The binder covers a largely helical patch on its target, a DUF3806 domain-containing protein. Leucines and a glycine give the patch a nonpolar middle, bordered by polar side chains, many of them acidic, and an arginine.

Target sequence: MHLPFLGPRHEKNGDARPPADPETVAALLSECELLRSQAARAGVRLDDTPASLEALDQMAPRWRDDPETLPGLGHDAGLYLGTVVVRTVPGAAWQLGPGGEPVVRLASGRAVEVVPAGQEWAASGVPELSQLYAEIAES

Starting minibinder, 66 residues: SSLWEIQKRVFRFAMRKYPSREEGVRIFFEIAGNPEFSRRVREAGRRLGDEEFEEFLEEIVEELRQ

Structure prediction before any mutation:
Amino acid sequence: MHLPFLGPRHEKNGDARPPADPETVAALLSECELLRSQAARAGVRLDDTPASLEALDQMAPRWRDDPETLPGLGHDAGLYLGTVVVRTVPGAAWQLGPGGEPVVRLASGRAVEVVPAGQEWAASGVPELSQLYAEIAES
Amino acid sequence: SSLWEIQKRVFRFAMRKYPSREEGVRIFFEIAGNPEFSRRVREAGRRLGDEEFEEFLEEIVEELRQ
């Protein structure tokens, strides 16, 4: 499998945007609260750890009964992946891309396109969020 | 997705209306777990703008209190 959703290394000023301001970060974090509550109802605590991504991967089939849910579920799950990355991968930070889209910038300069990643995960189940995290943590 | 986004609007309403997170979450799931309220909420969310939808949700909460 290719490493989708992970951009090229940047050491230049080409995509060197400043980190997202605190209000933007708080808004991104708040987008995950329905997902956290739904998981908690099912006995799964989304505690911002890599293990919680594995748990979320195992829960995904129960939400796929309504195709209209999948884009929104995927959006929020992608932001949750980003939350785990920012909290656990040294040097990772939220940024907004050129179109205002949320991106996680890694210390290497690479960008993680978390919303597309979450939406593909919701639609097809692959790549798993836990697998994406492992790839991100090694880059 | 229209249903996930409608549920997020209900969830945000519950978090704003109730002072504790535990109470807000409980009210959200009371609405979501009731088939009649869920149907009405889905229909209203597809038709109403945000301000009118919040007024509708105030009515739902009043019905729950009865």

At the start, the binder's first helix lays Trp4 over the nonpolar middle, pairs Lys8 with target Glu31 and Asp76, and rests Phe11 against target Leu34. The second helix supplies Arg21, Phe28 and Phe29, and the third reaches target Glu68 with Arg42 and Arg46. All structures and binding outcomes here are computed estimates of the interface, untested by experiment. Each step mutates the incumbent, the best design so far, and is compared with it.

## Step 1: positions 33 and 42

Q: What happens when the binder has aspartate in place of Gly33 and lysine in place of Arg42?

A: The pair is predicted to boost binding and is carried forward. Gly33, on the second helix, has no lasting contact, whereas aspartate forms a salt bridge with target Arg41. Lysine keeps the existing bridge to target Glu68. The added charge pair is the likelier cause, though neither mutation is tested alone.

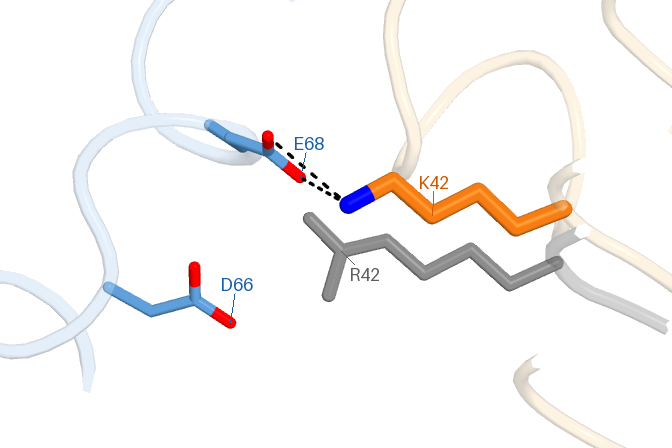
Lysine in place of Arg42 near target Asp66 and Glu68, with the old side chain gray, the new one orange and target residues blue. Only one of the repeated predictions is pictured each time, with dashes for its possible hydrogen bonds; the text goes by what most predictions agree on, which may be fewer bonds.

## Step 2: positions 4 and 8

Q: How does the first helix fare with lysine in place of Trp4 and arginine in place of Lys8?

A: Predicted binding is far weaker. Tryptophan spreads across target Leu34, Leu35, Thr69, Gly72 and Leu73 and hydrogen-bonds to Asp76. Lysine reaches target Pro71 and Gly72 but leaves the leucines. Both new residues pair with target Asp76, yet position 8 loses Glu31 and Leu34. Charge pairing probably cannot replace a broad ring on nonpolar surface.

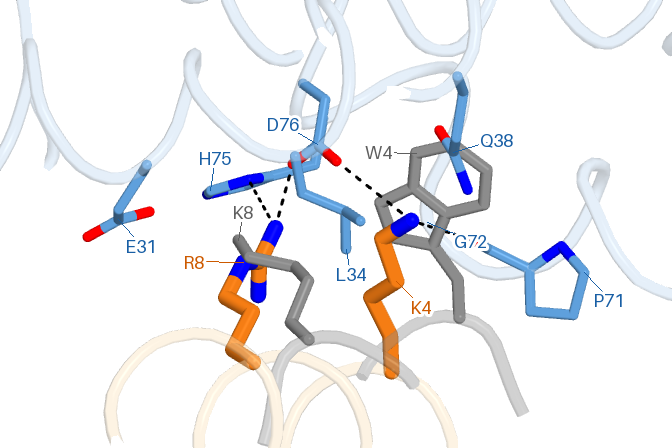
Lysine in place of Trp4 and arginine in place of Lys8, with target Glu31, Leu34, Gly72 and Asp76.

## Step 3: positions 2 and 33

Q: What follows from lysine in place of Ser2 and tyrosine in place of Asp33?

A: Computed binding goes down sharply. In the incumbent, the loop residue Ser2 grazes target Glu68 and Asp33 pairs with target Arg41. Tyrosine lacks that negative charge and adds bulk, but the variant cannot be placed reliably, so the cause is uncertain.

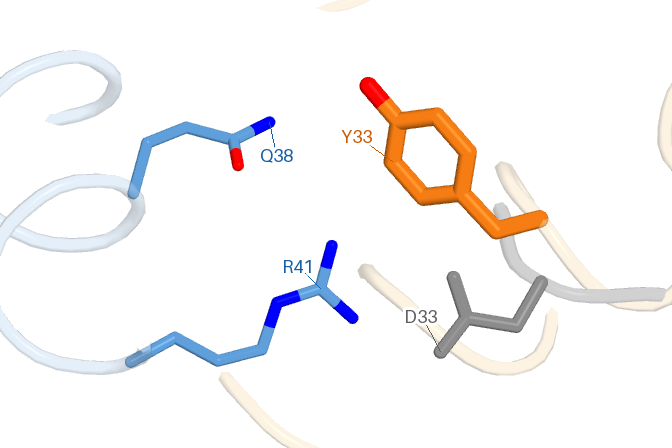
Tyrosine in place of Asp33, overlaid on the incumbent's pose beside target Gln38 and Arg41.

## Step 4: positions 5 and 12

Q: What about tyrosine in place of Glu5 and serine in place of Arg12, both on the first helix?

A: This is predicted to be neutral, so the incumbent stays. Tyrosine removes a negative charge near target Asp76 and leans on Gly72, while serine gives up a faint contact with target Glu31. Binder Leu3 and Lys8 also gain contacts, to no net effect.

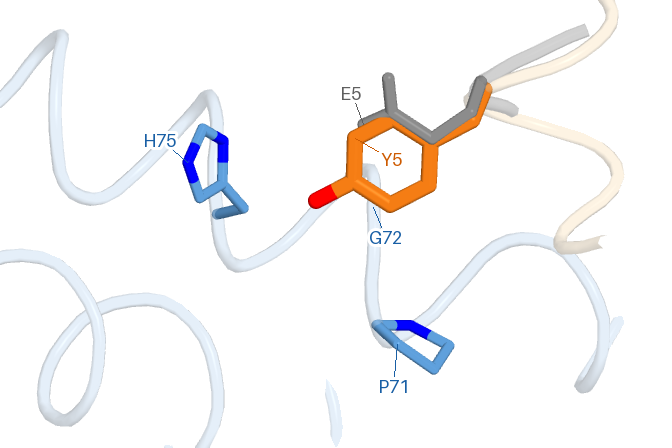
Tyrosine in place of Glu5, with target Pro71, Gly72 and His75.

## Step 5: positions 7 and 21

Q: Where do valine in place of Gln7 and serine in place of Arg21 lead?

A: They are predicted to diminish binding greatly. Valine keeps glutamine's light touch on target Leu34 but not on Gln38. Serine loses arginine's salt bridge to target Glu33 and hydrogen bond to Ser37. Binder Trp4 also slips off target Leu35, and Lys8 off target Leu34, so disturbed central packing may contribute.

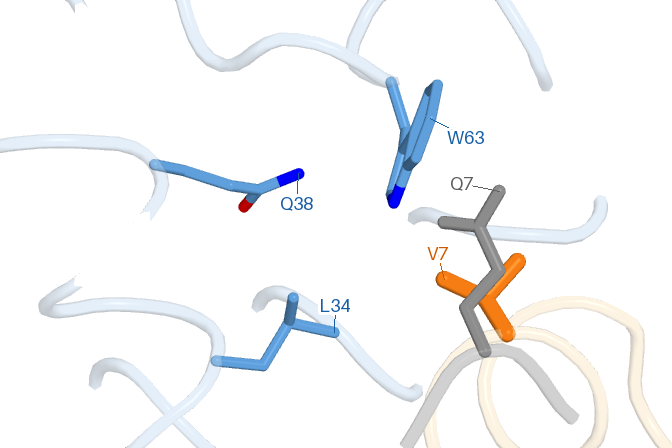
Valine in place of Gln7, with target Leu34, Gln38 and Trp63.

## Step 6: positions 3 and 28

Q: What is the effect of phenylalanine in place of Leu3 and aspartate in place of Phe28?

A: Predicted binding is about the same, and neither is kept. Position 3 still only skims target Asp66, Glu68 and Thr69. Aspartate retains little of the ring's contact with target Leu34, and binder Phe29 loosens too, suggesting that this second-helix packing is secondary.

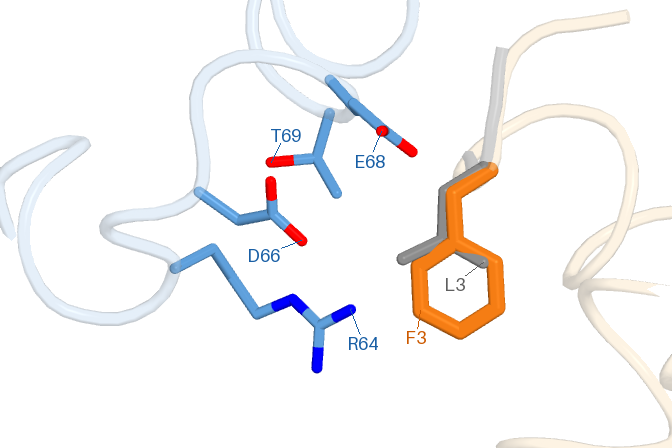
Phenylalanine in place of Leu3, with target Asp66, Glu68 and Thr69.

## Step 7: positions 8 and 21

Q: How does the design respond to isoleucine in place of Lys8 and aspartate in place of Arg21?

A: The pair is predicted to be strongly deleterious, and no trustworthy bound arrangement emerges. The old residues offer positive charge to target Glu31, Asp76 and Glu33. Removing it and adding an acid plausibly suits this acidic border poorly, though the blame cannot be divided.

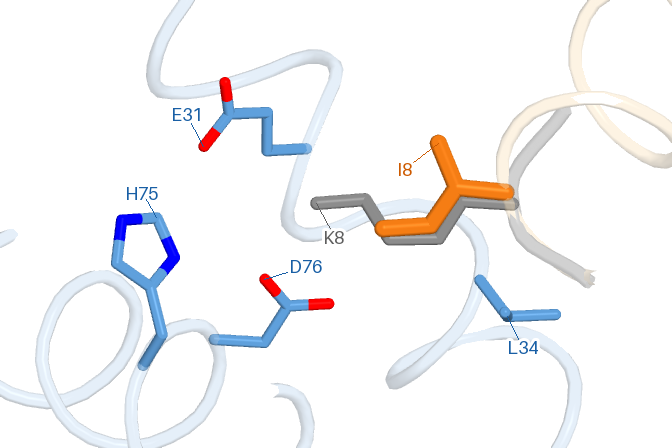
Isoleucine in place of Lys8, with target Glu31, Leu34 and Asp76.

## Step 8: positions 42 and 46

Q: What if the third helix carries glutamate in place of both Lys42 and Arg46?

A: Computed binding holds level, and the incumbent remains. The salt bridges to target Glu68 vanish, and binder Glu42 now sits near that like charge. These pairings apparently add little, perhaps because water screens charges at the edge of an interface.

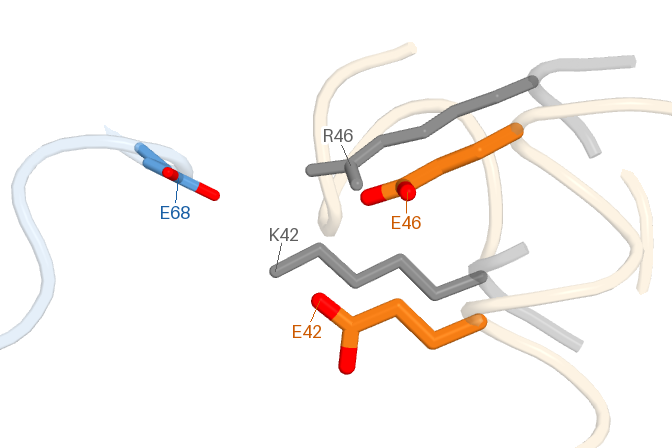
Glutamate in place of Lys42 and Arg46, with target Glu68.

## Step 9: positions 21 and 42

Q: What comes of glutamate in place of Arg21 and arginine in place of Lys42?

A: Affinity is expected to stay much the same, and the pair is set aside. Position 21 lets go of target Glu33 and Ser37, and Arg42 merely brushes target Glu68, while binder Leu3 and Lys8 gain contacts. Arg21 thus looks dispensable, which shifts suspicion in steps 5 and 7 toward the mutations at Gln7 and Lys8.

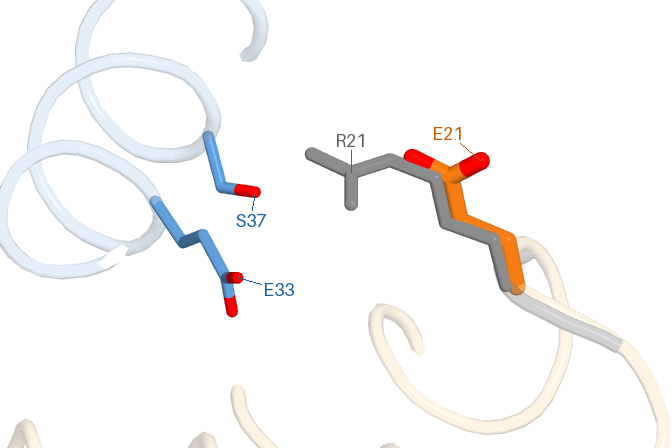
Glutamate in place of Arg21, with target Glu33 and Ser37.

## Step 10: positions 4 and 7

Q: How do isoleucine in place of Trp4 and phenylalanine in place of Gln7 compare with the incumbent?

A: They are expected to reduce affinity severely. The variant's placement is too uncertain to read contacts from. Isoleucine is nonpolar but has neither tryptophan's breadth nor its hydrogen-bond donor for target Asp76. Phenylalanine may also fit poorly where glutamine lightly meets target Leu34 and Gln38.

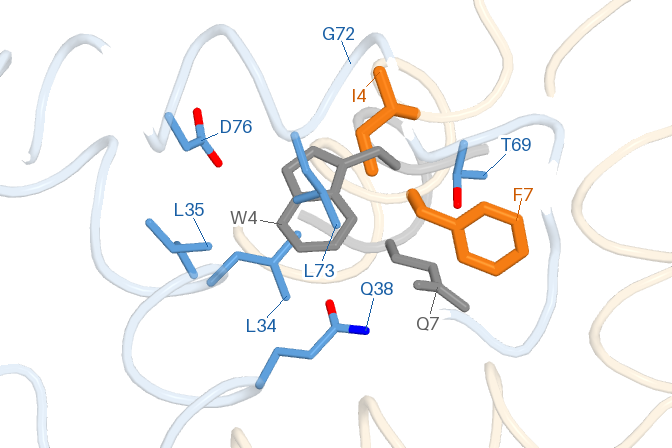
Isoleucine in place of Trp4 and phenylalanine in place of Gln7, with target Leu34, Gln38, Leu73 and Asp76.

## Step 11: positions 2 and 29

Q: What changes with threonine in place of Ser2 and glutamate in place of Phe29?

A: Predicted binding hardly moves, so the incumbent stands. Phe29 lies against target Ser37, Gln38 and Arg41; glutamate keeps only Arg41 but adds a salt bridge to it. Threonine settles against target Pro71. The new contacts may offset the lost packing.

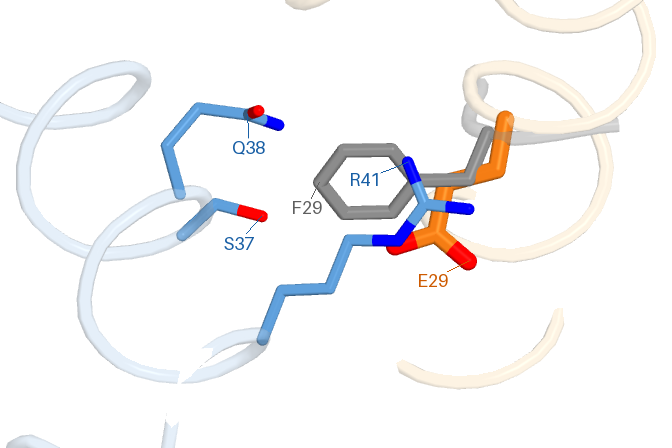
Glutamate in place of Phe29, with target Ser37, Gln38 and Arg41.

## Step 12: positions 29 and 55

Q: And with tryptophan in place of Phe29 and arginine in place of Glu55?

A: The mutations are predicted to be neutral and are not retained. Tryptophan covers target Gln38 and Arg41 as phenylalanine does, and hydrogen-bonds to Ser37. Position 55, on the fourth helix, makes no persistent target contact with either charge.

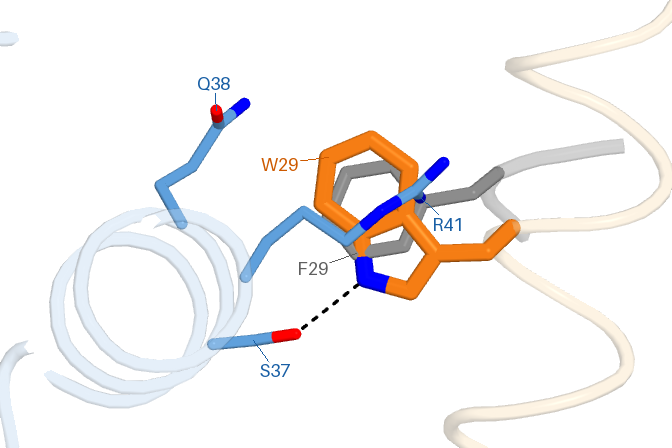
Tryptophan in place of Phe29, with target Ser37, Gln38 and Arg41.

## Step 13: positions 3 and 29

Q: What results from tyrosine in place of Leu3 and aspartate in place of Phe29?

A: Computed binding is essentially unchanged, as is the incumbent. Tyrosine only grazes target Glu68. Aspartate, like glutamate earlier, trades wider packing for a salt bridge with target Arg41, which seems to accept either a ring or an acid.

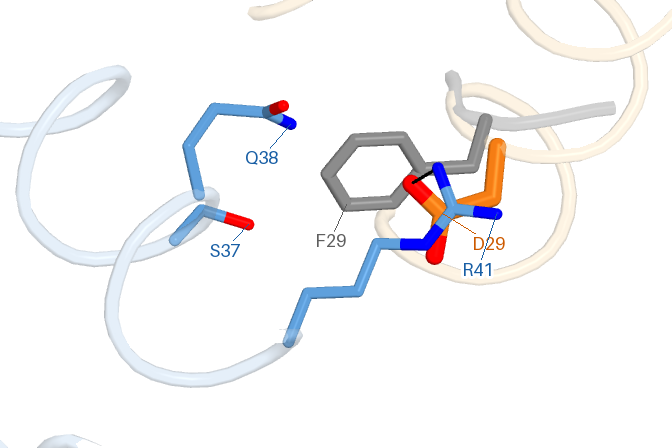
Aspartate in place of Phe29, with target Ser37, Gln38 and Arg41.

## Step 14: positions 12 and 46

Q: How does the binder do with leucine in place of Arg12 and asparagine in place of Arg46?

A: Predicted binding is weaker. Position 12 swaps a marginal contact with target Glu31 for one with Ser30, and position 46 loses its bridge to target Glu68. Both arginines are replaced without net cost in earlier steps, so the contacts do not explain this result.

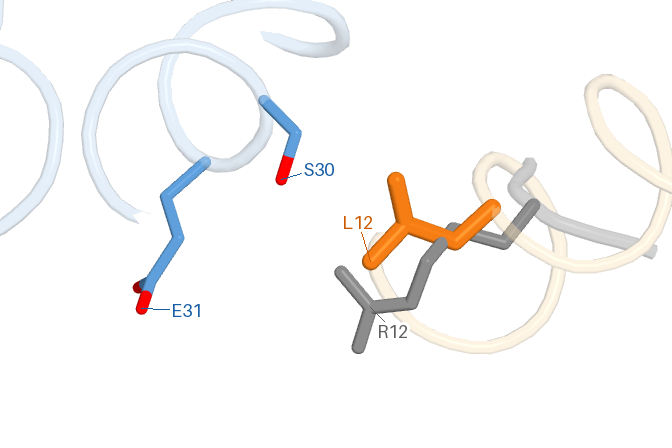
Leucine in place of Arg12, with target Ser30 and Glu31.

## Step 15: positions 4 and 11

Q: What do tyrosine in place of Trp4 and leucine in place of Phe11 bring?

A: Computed binding goes down. Tyrosine preserves the hydrogen bond to target Asp76 and most of the packing, but misses Leu35. Leucine holds target Glu33 and Leu34 but not Ser37. The smaller side chains probably cover the patch less completely.

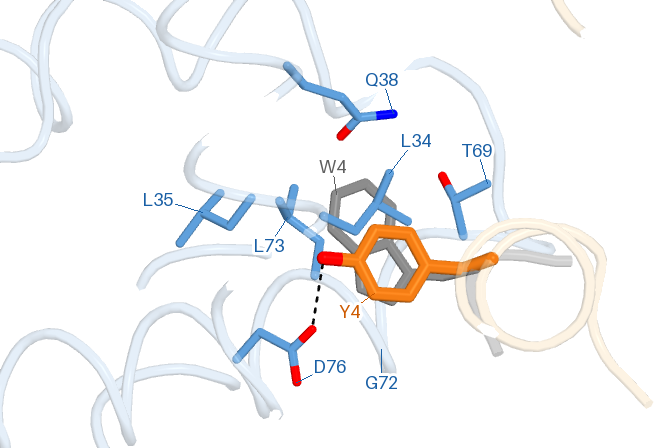
Tyrosine in place of Trp4, with target Leu34, Leu35, Leu73 and Asp76.

## Step 16: positions 2 and 11

Q: What happens with asparagine in place of Ser2 and tyrosine in place of Phe11?

A: The pair is expected to enhance affinity, and this variant becomes the incumbent. Tyrosine keeps the ring against target Glu33, Leu34 and Ser37 and adds a hydrogen bond to Ser37. Asparagine lightly meets target Glu68 and Gly72, and binder Leu3 settles onto target Thr69. A polar bond gained without losing packing is a plausible cause, although the mutations are not separated.

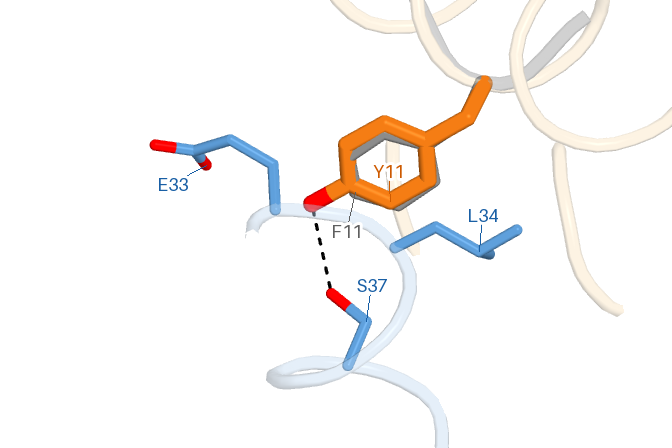
Tyrosine in place of Phe11, with target Glu33, Leu34 and Ser37.

## Step 17: positions 5 and 29

Q: How does this incumbent take phenylalanine in place of Glu5 and tryptophan in place of Phe29?

A: Together they are predicted to diminish binding. Phenylalanine removes the acid near target Asp76 and rests on Gly72 and His75. Tryptophan hydrogen-bonds to target Ser37, while binder Tyr11 loses its own bond there and its packing against target Leu34. Binder Leu3 also leaves target Thr69. The new contacts seem to come at the expense of existing ones.

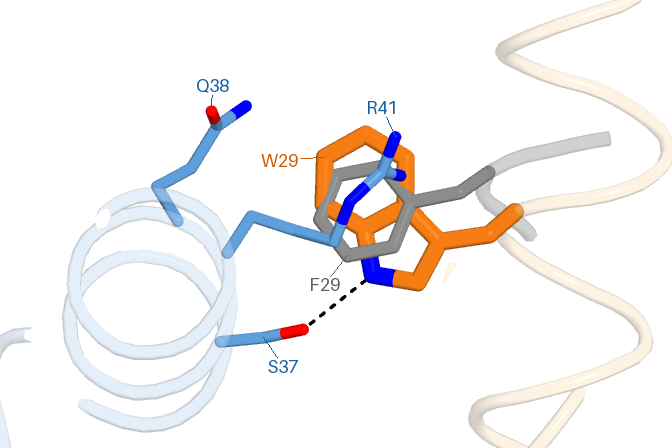
Tryptophan in place of Phe29, beside target Ser37, Gln38 and Arg41.

## Step 18: positions 15 and 29

Q: What if leucine in place of Met15 accompanies tryptophan in place of Phe29?

A: This combination is predicted to be deleterious. Position 15, on the first helix, has no stable target contact before or after. Again Trp29 bonds to target Ser37 and binder Tyr11 loses that bond. Competition for the serine would explain why tryptophan is tolerated in step 12, where Phe11 has no such bond to lose.

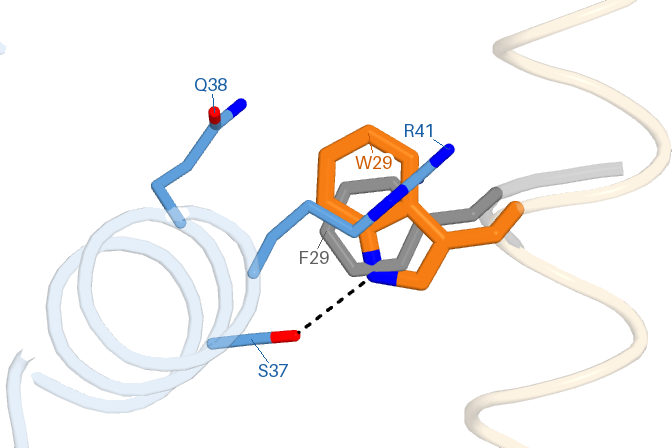
Tryptophan in place of Phe29, near target Ser37, Gln38 and Arg41.

## Step 19: positions 8 and 29

Q: Where do valine in place of Lys8 and glutamate in place of Phe29 leave the design?

A: Predicted binding is much weaker, with no dependable model of the complex. Short, uncharged valine cannot reproduce lysine's bridges to target Glu31 and Asp76. Since Glu29 is tolerated in step 11, albeit in another background, losing Lys8 is the likelier cause.

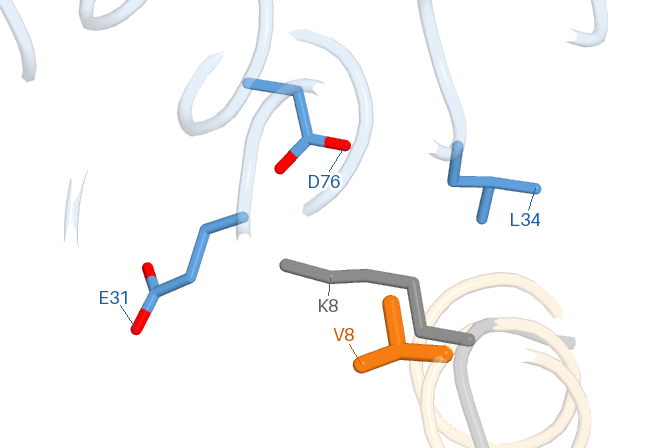
Valine in place of Lys8, with target Glu31, Leu34 and Asp76.

## What the predictions favor

The best design overall comes from step 16. It differs from the start by Asn2, Tyr11, Asp33 and Lys42, with stronger predicted binding and a confidently modelled interface.

Final sequence: SNLWEIQKRVYRFAMRKYPSREEGVRIFFEIADNPEFSRRVKEAGRRLGDEEFEEFLEEIVEELRQ

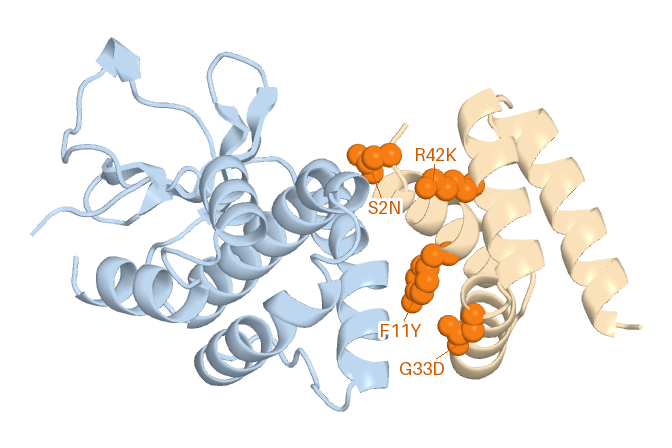
The final complex, with the target pale blue, the binder pale orange and side chains that differ from the start as orange spheres.

The predictions favor a binder anchored by its first helix, though with mutations always made in pairs, each position's role is an inference. Position 4 is best served by tryptophan, which spans the target's leucines and hydrogen-bonds to its Asp76. Position 8 favors lysine between target Glu31 and Asp76, and position 11 an aromatic ring, preferably tyrosine bonded to target Ser37. On the second helix, an acid at position 33 complements target Arg41.

The charges at binder positions 21, 42 and 46 and the ring at 28 appear more negotiable, and position 29 accepts a ring or an acid alongside Phe11. The predictions argue against shrinking Trp4, putting nonpolar residues in place of Lys8 or Gln7, or combining Trp29 with Tyr11, where they appear to compete for the same target serine.